# Side-chain changes in a minibinder against ATP synthase subunit delta

Target, ATP synthase subunit delta from Chloroflexota (possibly a single domain): MAKNPSSKRYALALYQLASENKSVEKCKLGLELCRDILDDSRITAFLGMPNIRVEKKIDLITTNLGEVDRLVVNLMGMLIQRDTTSLVADILNQYNKILDQESGLQRAHAVSAVVMTKQSQSRLSKFLSEVVGKDIELTTEVNSEMTAGLVARVGDKILDGSVKTRLRDLRKSLAEGAS

Starting minibinder, 71 residues: SLKKKLKKLAKKYAKEFKKAKKKGEDLVEFFSRVIDAPLDEIEEADDDEDAAEFIQFFLDEFFEEASESSQ

Predicted structure:
């Protein structure tokens, strides 16, 4: 129950792969369908029969799933093979907890060459929200050693709008490429 | 004035940002190009002492324009 790390590990692995494939919501819908299918006692009785080949159990589930993300199909196959399909409801609950964490406030930190007014901070926050699709909790600091611009870190993304970096790149190109 | 030119430029790039967003382009990579946009205008103005403030003004205008018409 609370001491079932396999469900949390399955949910995290599914979320990470779904994020890479940009199918997080599709996988959520697929898990929900799997949960609903497994509420049918006829299906759970069939999956519990020890003399039925695992391939046939997988075929039954995939036939009932219809058009579902391949990652969810693969997960169901693994659970059927290990006779752990009873974990699906908990896997879905853990997956939804991860989604709730990811849909909360996203922390962002911006370093600017000049002090940002409250209005500037609000404008940046709204812009970052458009870029990442989440509400933003913004902190700022000033680095007077920057020539100009700003750099914003949002989660694992860096929006580099510093002029010093651009000038360094140009100077390097001129020194190396000379025409 | 320089601020007037920069405001026009910010609006231009905000329109391009919205197009890039609709096309599913890499918005982080797009933003890296935005910072280069005002450099020629600021260099032409020959106002080195205020360059950081002018670039910040440009970015502020860009941020506002790029995020306003999400309704």
């Amino acid at each position: 129950m609370a001491k079932n790390p396999s469900s949390k590990r399955y949910a995290l692995a599914l979320y990470q792969l779904a994020s890479e494939n940009k199918s997080v919501e599709k996988c959520k819908l697929g898990l929900e369908l799997c949960r609903d299918i497994l509420d049918d006692s006829r299906i759970t009785a069939f999956l519990g029969m020890p003399n039925i080949r695992v391939e046939k159990k997988i075929d039954l589930i995939t036939t009932n799933l219809g058009e579902v993300d391949r990652l969810v199909v693969n997960l169901m196959g693994m659970l059927i093979q290990r006779d752990t399909t009873s974990l699906v409801a908990d896997i879905l609950n853990q997956y939804n907890k991860i989604l709730d964490q990811e849909s909360g406030l996203q922390r962002a930190h911006a370093v600017s060459a000049v002090v940002m007014t409250k209005q500037s901070q609000s404008r940046l926050s709204k812009f970052l929200s458009e870029v990442v699709g989440k509400d933003i909790e913004l902190t700022t600091e000033v680095n007077s050693e920057m020539t100009a611009g700003l750099v914003a870190r949002v989660g694992d993304k860096i929006l580099d709008g510093s002029v010093k970096t651009r000038l360094r790149d140009l100077r390097k190109s001129l020194a190396e490429g000379a025409s | 004035s320089l601020k007037k030119k920069l405001k026009k430029l910010a609006k231009k790039y905000a329109k391009e940002f919205k197009k890039a967003k609709k096309k599913g382009e890499d918005l982080v990579e797009f933003f890296s190009r935005v910072i280069d946009a005002p450099l020629d205008e600021i260099e032409e103005a020959d106002d080195d002492e205020d360059a950081a403030e002018f670039i910040q003004f440009f970015l502020d205008e860009f941020f506002e324009e790029a995020s306003e018409s999400s309704q």

The site spans a target helix bearing Arg123, Phe127 and Glu130, strand residues Leu150 and Leu159, neighbouring loops, and a helical stretch with Val163 and Arg166. All three binder helices reach it. Every residue named here with a number above 100 is the target's, and all others are the binder's.

All structures and binding effects are computational predictions, with no experimental measurement behind them. Each candidate is compared with the baseline, the best design up to that point.

## 1. Position 63

Mutating phenylalanine 63 to methionine is predicted to improve binding. In helix 3, Phe63 lies against Arg123, Leu124, Phe127 and Leu150. Methionine gives up only Leu150, which Phe31 now reaches. Leu27 also gains Val131 and Leu39 gains Arg166, although Asp36 loses its salt bridge to that arginine. A flexible hydrophobic chain may let neighbouring residues settle more closely than a rigid ring does. Met63 enters the baseline.

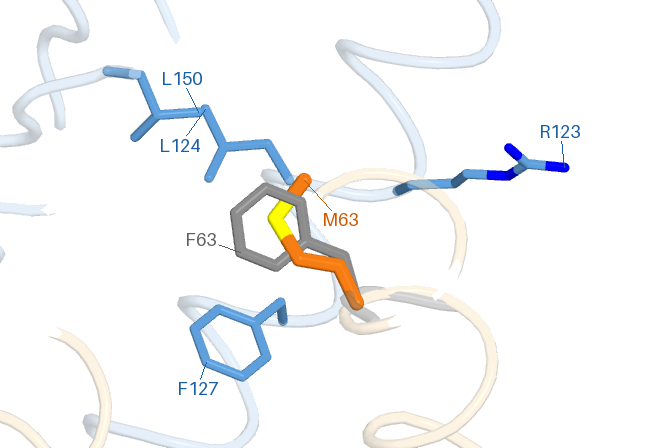
Phenylalanine 63 (gray) to methionine (orange), with target residues Arg123, Leu124, Phe127 and Leu150 in blue. The close-ups each come from a single predicted structure, whose polar contacts are dashed; the text counts only contacts that most of the models share.

## 2. Position 21

Lysine 21 to leucine ranks far lower. From helix 1, the lysine forms a salt bridge with Glu130 and a hydrogen bond to its backbone. Leucine can supply neither and only grazes the glutamate, which probably explains the drop.

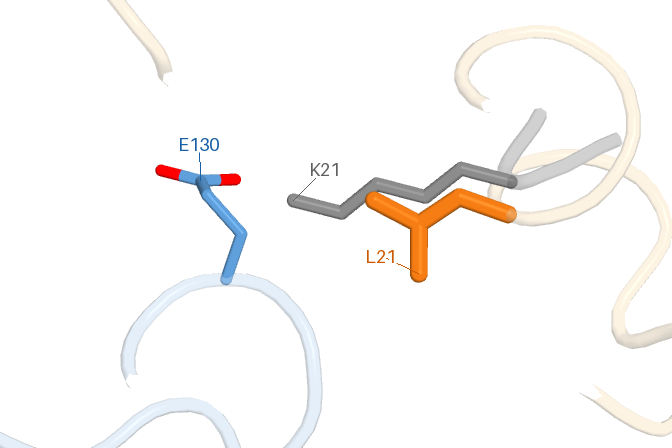
Lysine 21 to leucine beside target Glu130.

## 3. Position 39

With leucine 39 changed to aspartate, predicted binding is much weaker. Leu39, in helix 2, rests against Val163 and Arg166, whereas the variant cannot be placed reliably on the target. A carboxylate might seem suited to the arginine, but the cost of putting charge against the nonpolar valine may dominate.

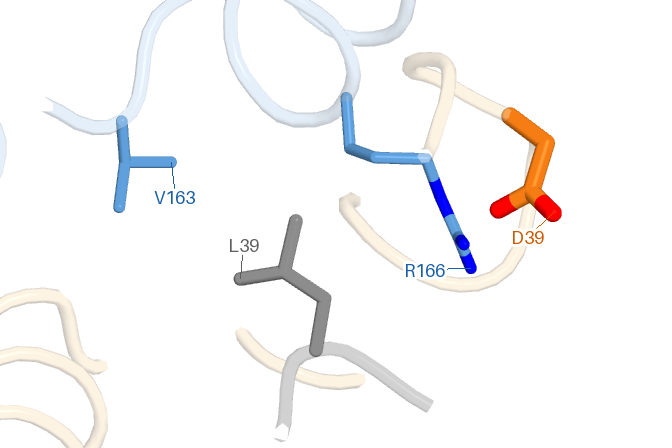
Leucine 39 to aspartate, overlaid on the baseline pose near target Val163 and Arg166.

## 4. Positions 35, 54 and 55

Together, isoleucine 35 to valine, phenylalanine 54 to leucine and isoleucine 55 to valine are superior by the score. Val35 keeps Gly161 and Val163 and adds Ser162. Val55 retains Ala148, and position 54 has no lasting target contact in either form. Smaller hydrophobic residues may allow a closer approach to glycine and alanine, though no mutation can be credited individually. All three are carried forward.

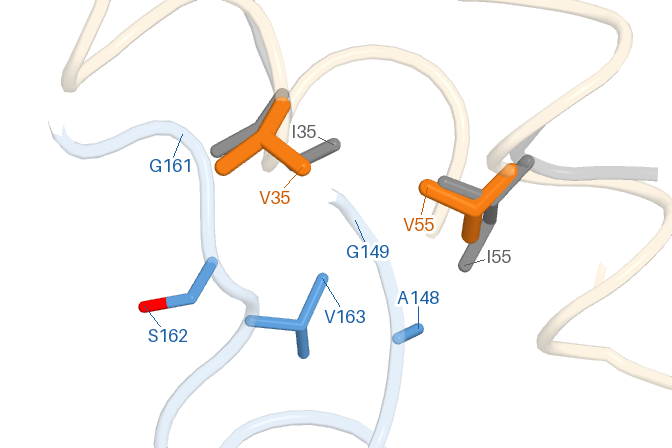
Isoleucine 35 to valine and isoleucine 55 to valine, with target Ala148, Gly149, Gly161, Ser162 and Val163.

## 5. Position 28

Valine 28 to asparagine is expected to hurt badly. Val28, in helix 2, meets Leu159, and the asparagine variant yields no dependable complex. The polar amide is probably a poor partner for leucine, and asparagine is also a weak helix former.

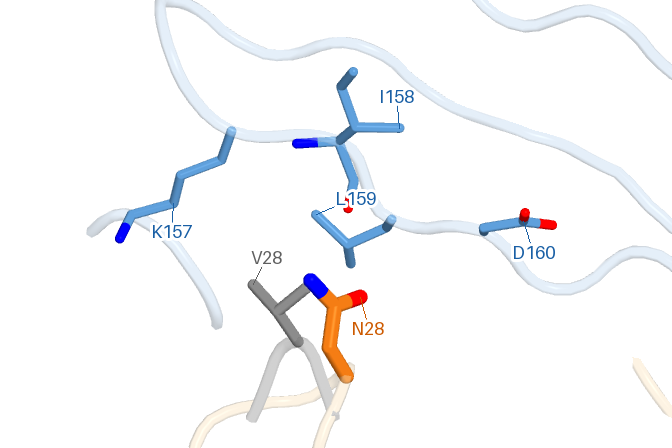
Valine 28 to asparagine, superimposed on the baseline pose beside target Lys157, Ile158, Leu159 and Asp160.

## 6. Positions 32, 56 and 68

The candidate combining serine 32 to glutamine, glutamine 56 to asparagine and glutamate 68 to glutamine ranks much lower. Gln32 gains a hydrogen bond to the Asp160 backbone, but the shorter Asn56 loosens the contact with Val114. Loop position 68 remains unengaged. Glu53 also loses Val114, Leu59 loses Leu150, and Asp60 replaces Glu61 in a salt bridge with Arg123. Poorer packing along helix 3 may outweigh the new bond.

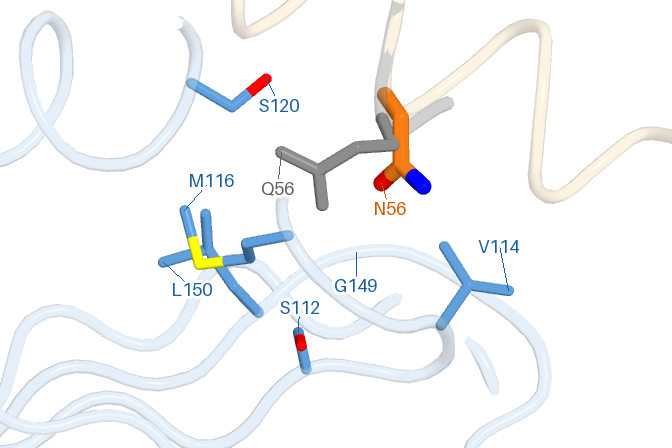
Glutamine 56 to asparagine among target Ser112, Val114, Met116, Ser120, Gly149 and Leu150.

## 7. Positions 39, 43 and 55

Leucine 39 to aspartate, glutamate 43 to methionine and valine 55 to isoleucine are jointly predicted to impair binding severely. In the baseline, Leu39 meets Val163 and Arg166, Glu43 meets Leu170, and Val55 meets Ala148. The variant's placement is uncertain. Asp39 is the likeliest cause, since it has this effect alone and Ile55 merely restores the starting residue.

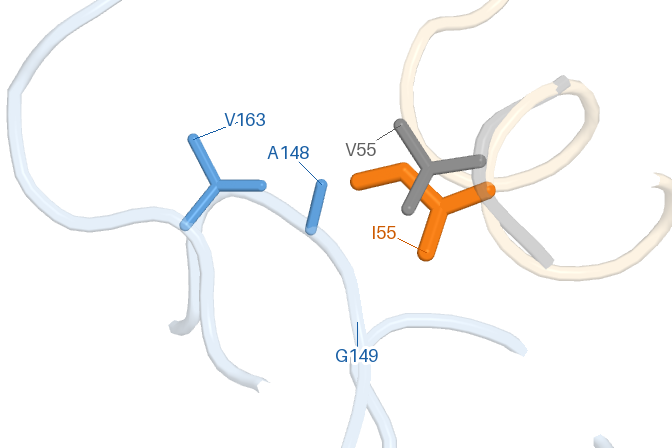
Valine 55 to isoleucine, laid onto the baseline pose near target Ala148, Gly149 and Val163.

## 8. Positions 31, 39 and 61

Changing phenylalanine 31 to isoleucine, leucine 39 to valine and glutamate 61 to glutamine gives far weaker predicted binding. No trustworthy pose emerges. The Phe31 ring in helix 2 spans Phe127, Leu150, Leu159, Asp160 and Gly161, an area isoleucine is unlikely to cover. Valine also shortens the reach at position 39, and glutamine removes the charge paired with Arg123. These effects cannot be separated.

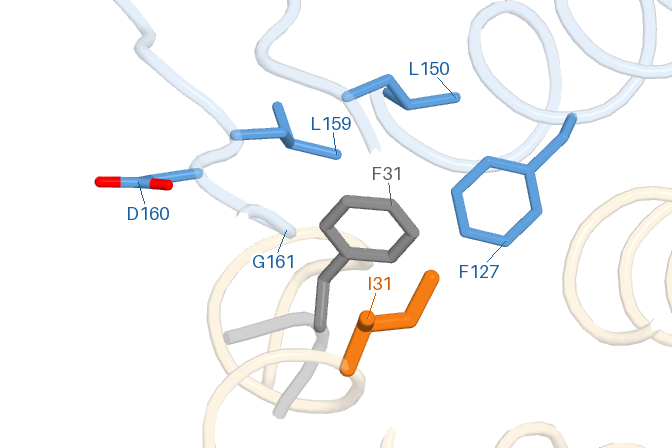
Phenylalanine 31 to isoleucine, overlaid on the baseline pose with target Phe127, Leu150, Leu159, Asp160 and Gly161.

## 9. Positions 21, 43 and 67

A candidate with lysine 21 to leucine, glutamate 43 to methionine and serine 67 to threonine is far inferior by the score. Thr67 sits more firmly than serine against Lys126, Phe127 and Glu130. However, Leu21 forfeits the polar bonds to Glu130, and Met43 does not hold Leu170. Leu39 leaves Arg166, and the Asp40–Arg166 and Glu61–Arg123 salt bridges disappear. Given candidate 2, Leu21 could account for much of the decline.

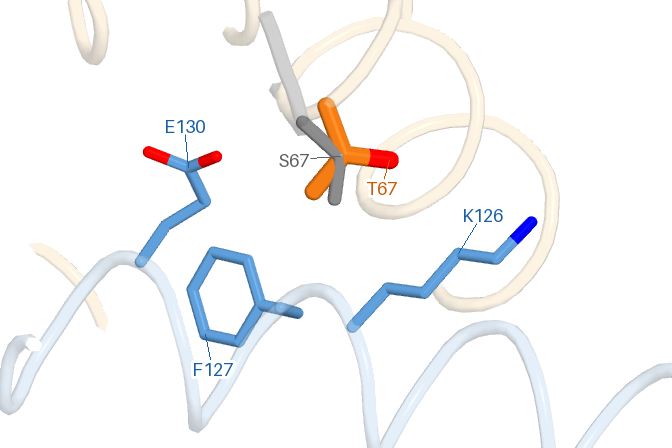
Serine 67 to threonine beside target Lys126, Phe127 and Glu130.

## 10. Positions 8, 65 and 67

Lysine 8 to arginine, glutamate 65 to alanine and serine 67 to threonine are together expected to help. Positions 8 and 65 make no persistent target contact before or after. Threonine's extra methyl group again accompanies closer contact with Lys126, Phe127 and Glu130. This may offset the loss of the Lys21 hydrogen bond to the Glu130 backbone, the Glu43–Leu170 contact and the Glu61–Arg123 salt bridge. Effects within the binder, such as alanine's helical preference, could also contribute. The baseline takes all three mutations.

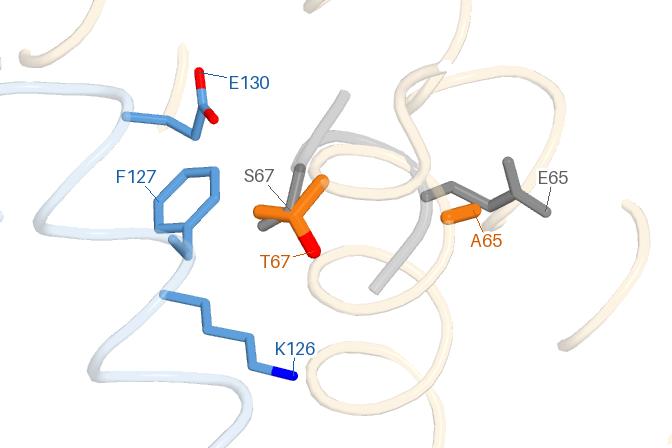
Serine 67 to threonine and glutamate 65 to alanine, with target Lys126, Phe127 and Glu130.

## 11. Positions 36, 56 and 67

Predicted binding is much weaker with aspartate 36 to methionine, glutamine 56 to phenylalanine and threonine 67 to valine. Met36 still touches Arg166 but cannot keep the baseline's salt bridge. Phe56 extends beyond Val114 to Met116, Ser120 and Leu150, while Val67 keeps threonine's partners. Asp60 gains a salt bridge to Arg123 as Met63 loses contact with it. The missing charge or crowding by the ring could be responsible, but the contacts do not settle the cause.

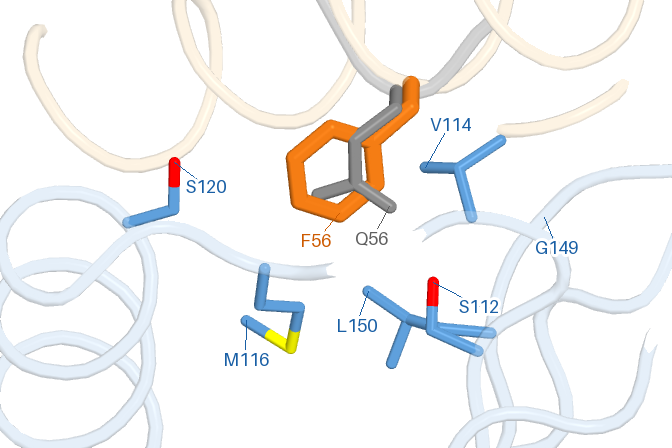
Glutamine 56 to phenylalanine among target Ser112, Val114, Met116, Ser120, Gly149 and Leu150.

## 12. Position 21

On the present baseline, lysine 21 to leucine ranks lower. The salt bridge to Glu130 gives way to a glancing contact. The penalty is smaller than in candidate 2, perhaps because there is no longer a backbone hydrogen bond to lose.

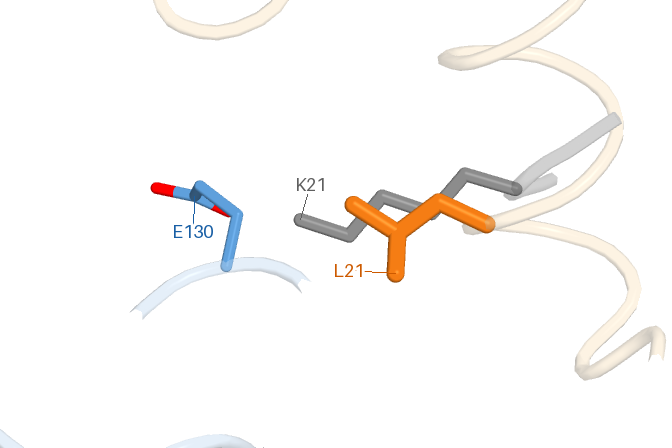
Lysine 21 to leucine next to target Glu130.

## 13. Position 55

Valine 55 to methionine leaves predicted binding essentially unchanged. Val55 touches Ala148 and Val163, and methionine keeps only Ala148. This helix 3 position appears to tolerate hydrophobic chains of different lengths. The baseline retains valine.

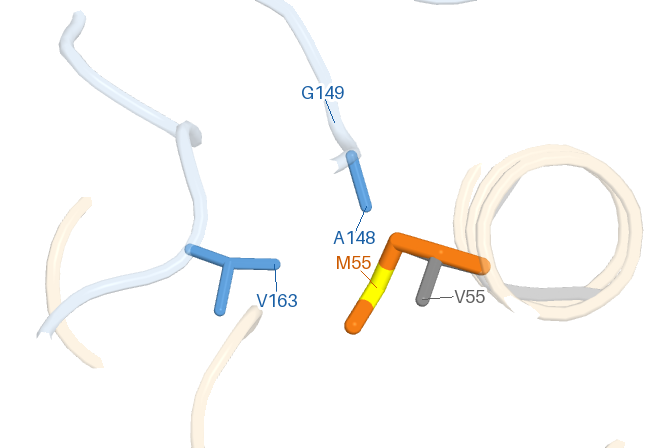
Valine 55 to methionine with target Ala148, Gly149 and Val163.

## 14. Position 39

Leucine 39 to aspartate is predicted to impair binding sharply on this baseline. The variant again lacks a reliable pose. Leu39 now contacts only Val163, which supports the inference that its nonpolar character is what matters.

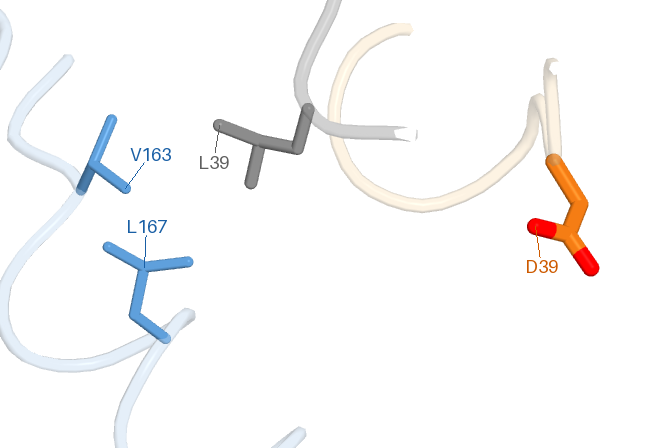
Leucine 39 to aspartate, placed on the baseline pose near target Val163 and Leu167.

## 15. Positions 31, 52 and 59

The set of phenylalanine 31 to leucine, alanine 52 to valine and leucine 59 to valine ranks far lower. The complex cannot be modelled with confidence. Leucine may underfill the broad Phe31 site, Val52 may crowd Ala148, and Val59 may fall short of Gly149 and Leu150. Staying hydrophobic is apparently insufficient, although no single cause is isolated.

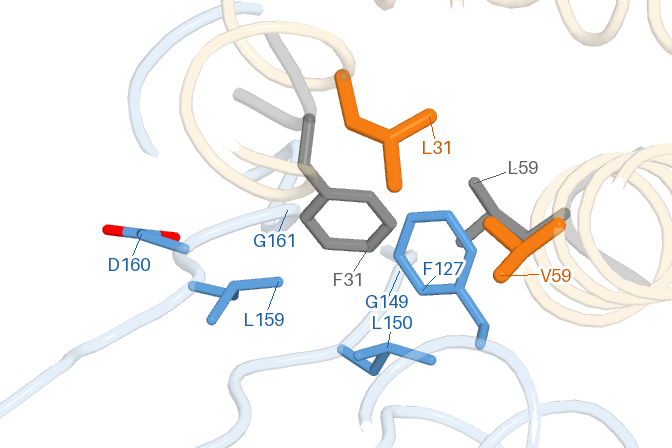
Phenylalanine 31 to leucine and leucine 59 to valine, overlaid on the baseline pose with target Phe127, Gly149, Leu150, Leu159, Asp160 and Gly161.

## 16. Positions 62, 63 and 66

Phenylalanine 62 to valine, methionine 63 to aspartate and alanine 66 to tyrosine are expected to hurt greatly in combination. All three original residues contact Phe127, and the variant has no well-defined pose. Valine removes an aromatic partner, aspartate brings charge beside Leu124 and Phe127, and tyrosine adds bulk where alanine fits. Any of these could disrupt the patch.

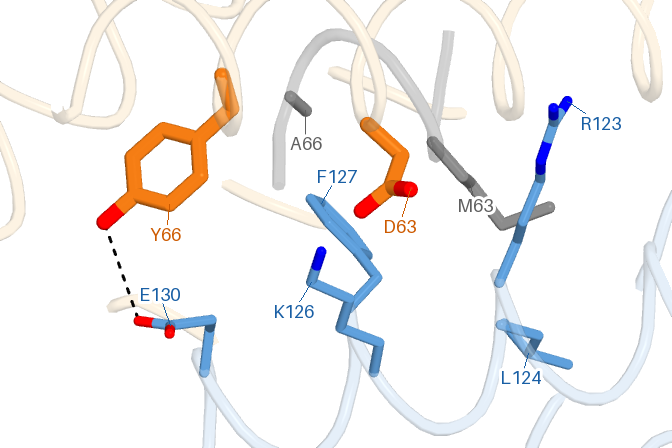
Methionine 63 to aspartate and alanine 66 to tyrosine, laid onto the baseline pose with target Arg123, Leu124, Lys126, Phe127 and Glu130.

## Final design

The best design is candidate 10: SLKKKLKRLAKKYAKEFKKAKKKGEDLVEFFSRVVDAPLDEIEEADDDEDAAELVQFFLDEFMEAATESSQ

It carries Arg8, Val35, Leu54, Val55, Met63, Ala65 and Thr67. It ranks far above the starting design, and its interface is predicted with confidence.

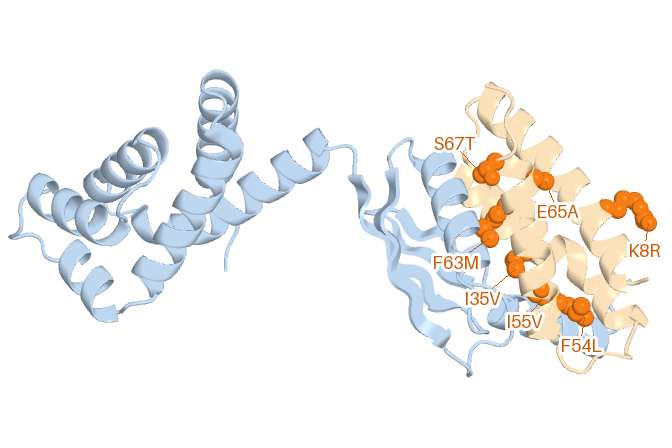
The final complex, with the target in pale blue, the binder in pale orange and side chains that differ from the start as orange spheres.

## What the target wants from a binder

The predictions favor a closely fitted hydrophobic centre around target Phe127, formed by binder Phe17, Phe31, Phe62, Met63 and the small Ala66, with Thr67 at its edge. Methionine is preferred to phenylalanine at 63. The ring at 31 appears worth keeping, though it is only ever replaced alongside other mutations.

Nonpolar contact continues with Val28 against target Leu159, Leu39 against Val163, and Leu59 against Leu150. Small side chains at 35 and 52 suit target Gly161 and Ala148, while position 55 accepts valine or methionine.

At the rim, the predictions favor a positive charge at 21 for target Glu130. The final model also pairs binder Asp36 with Arg166, Glu64 with Arg123 and Asp60 with Ser120, although none of these is tested alone.

The clearest changes to avoid are aspartate at 39, asparagine at 28 and leucine at 21. Combinations that reshape the packing around target Phe127 also rank poorly, and an added hydrogen bond or wider contact area does not by itself ensure stronger predicted binding.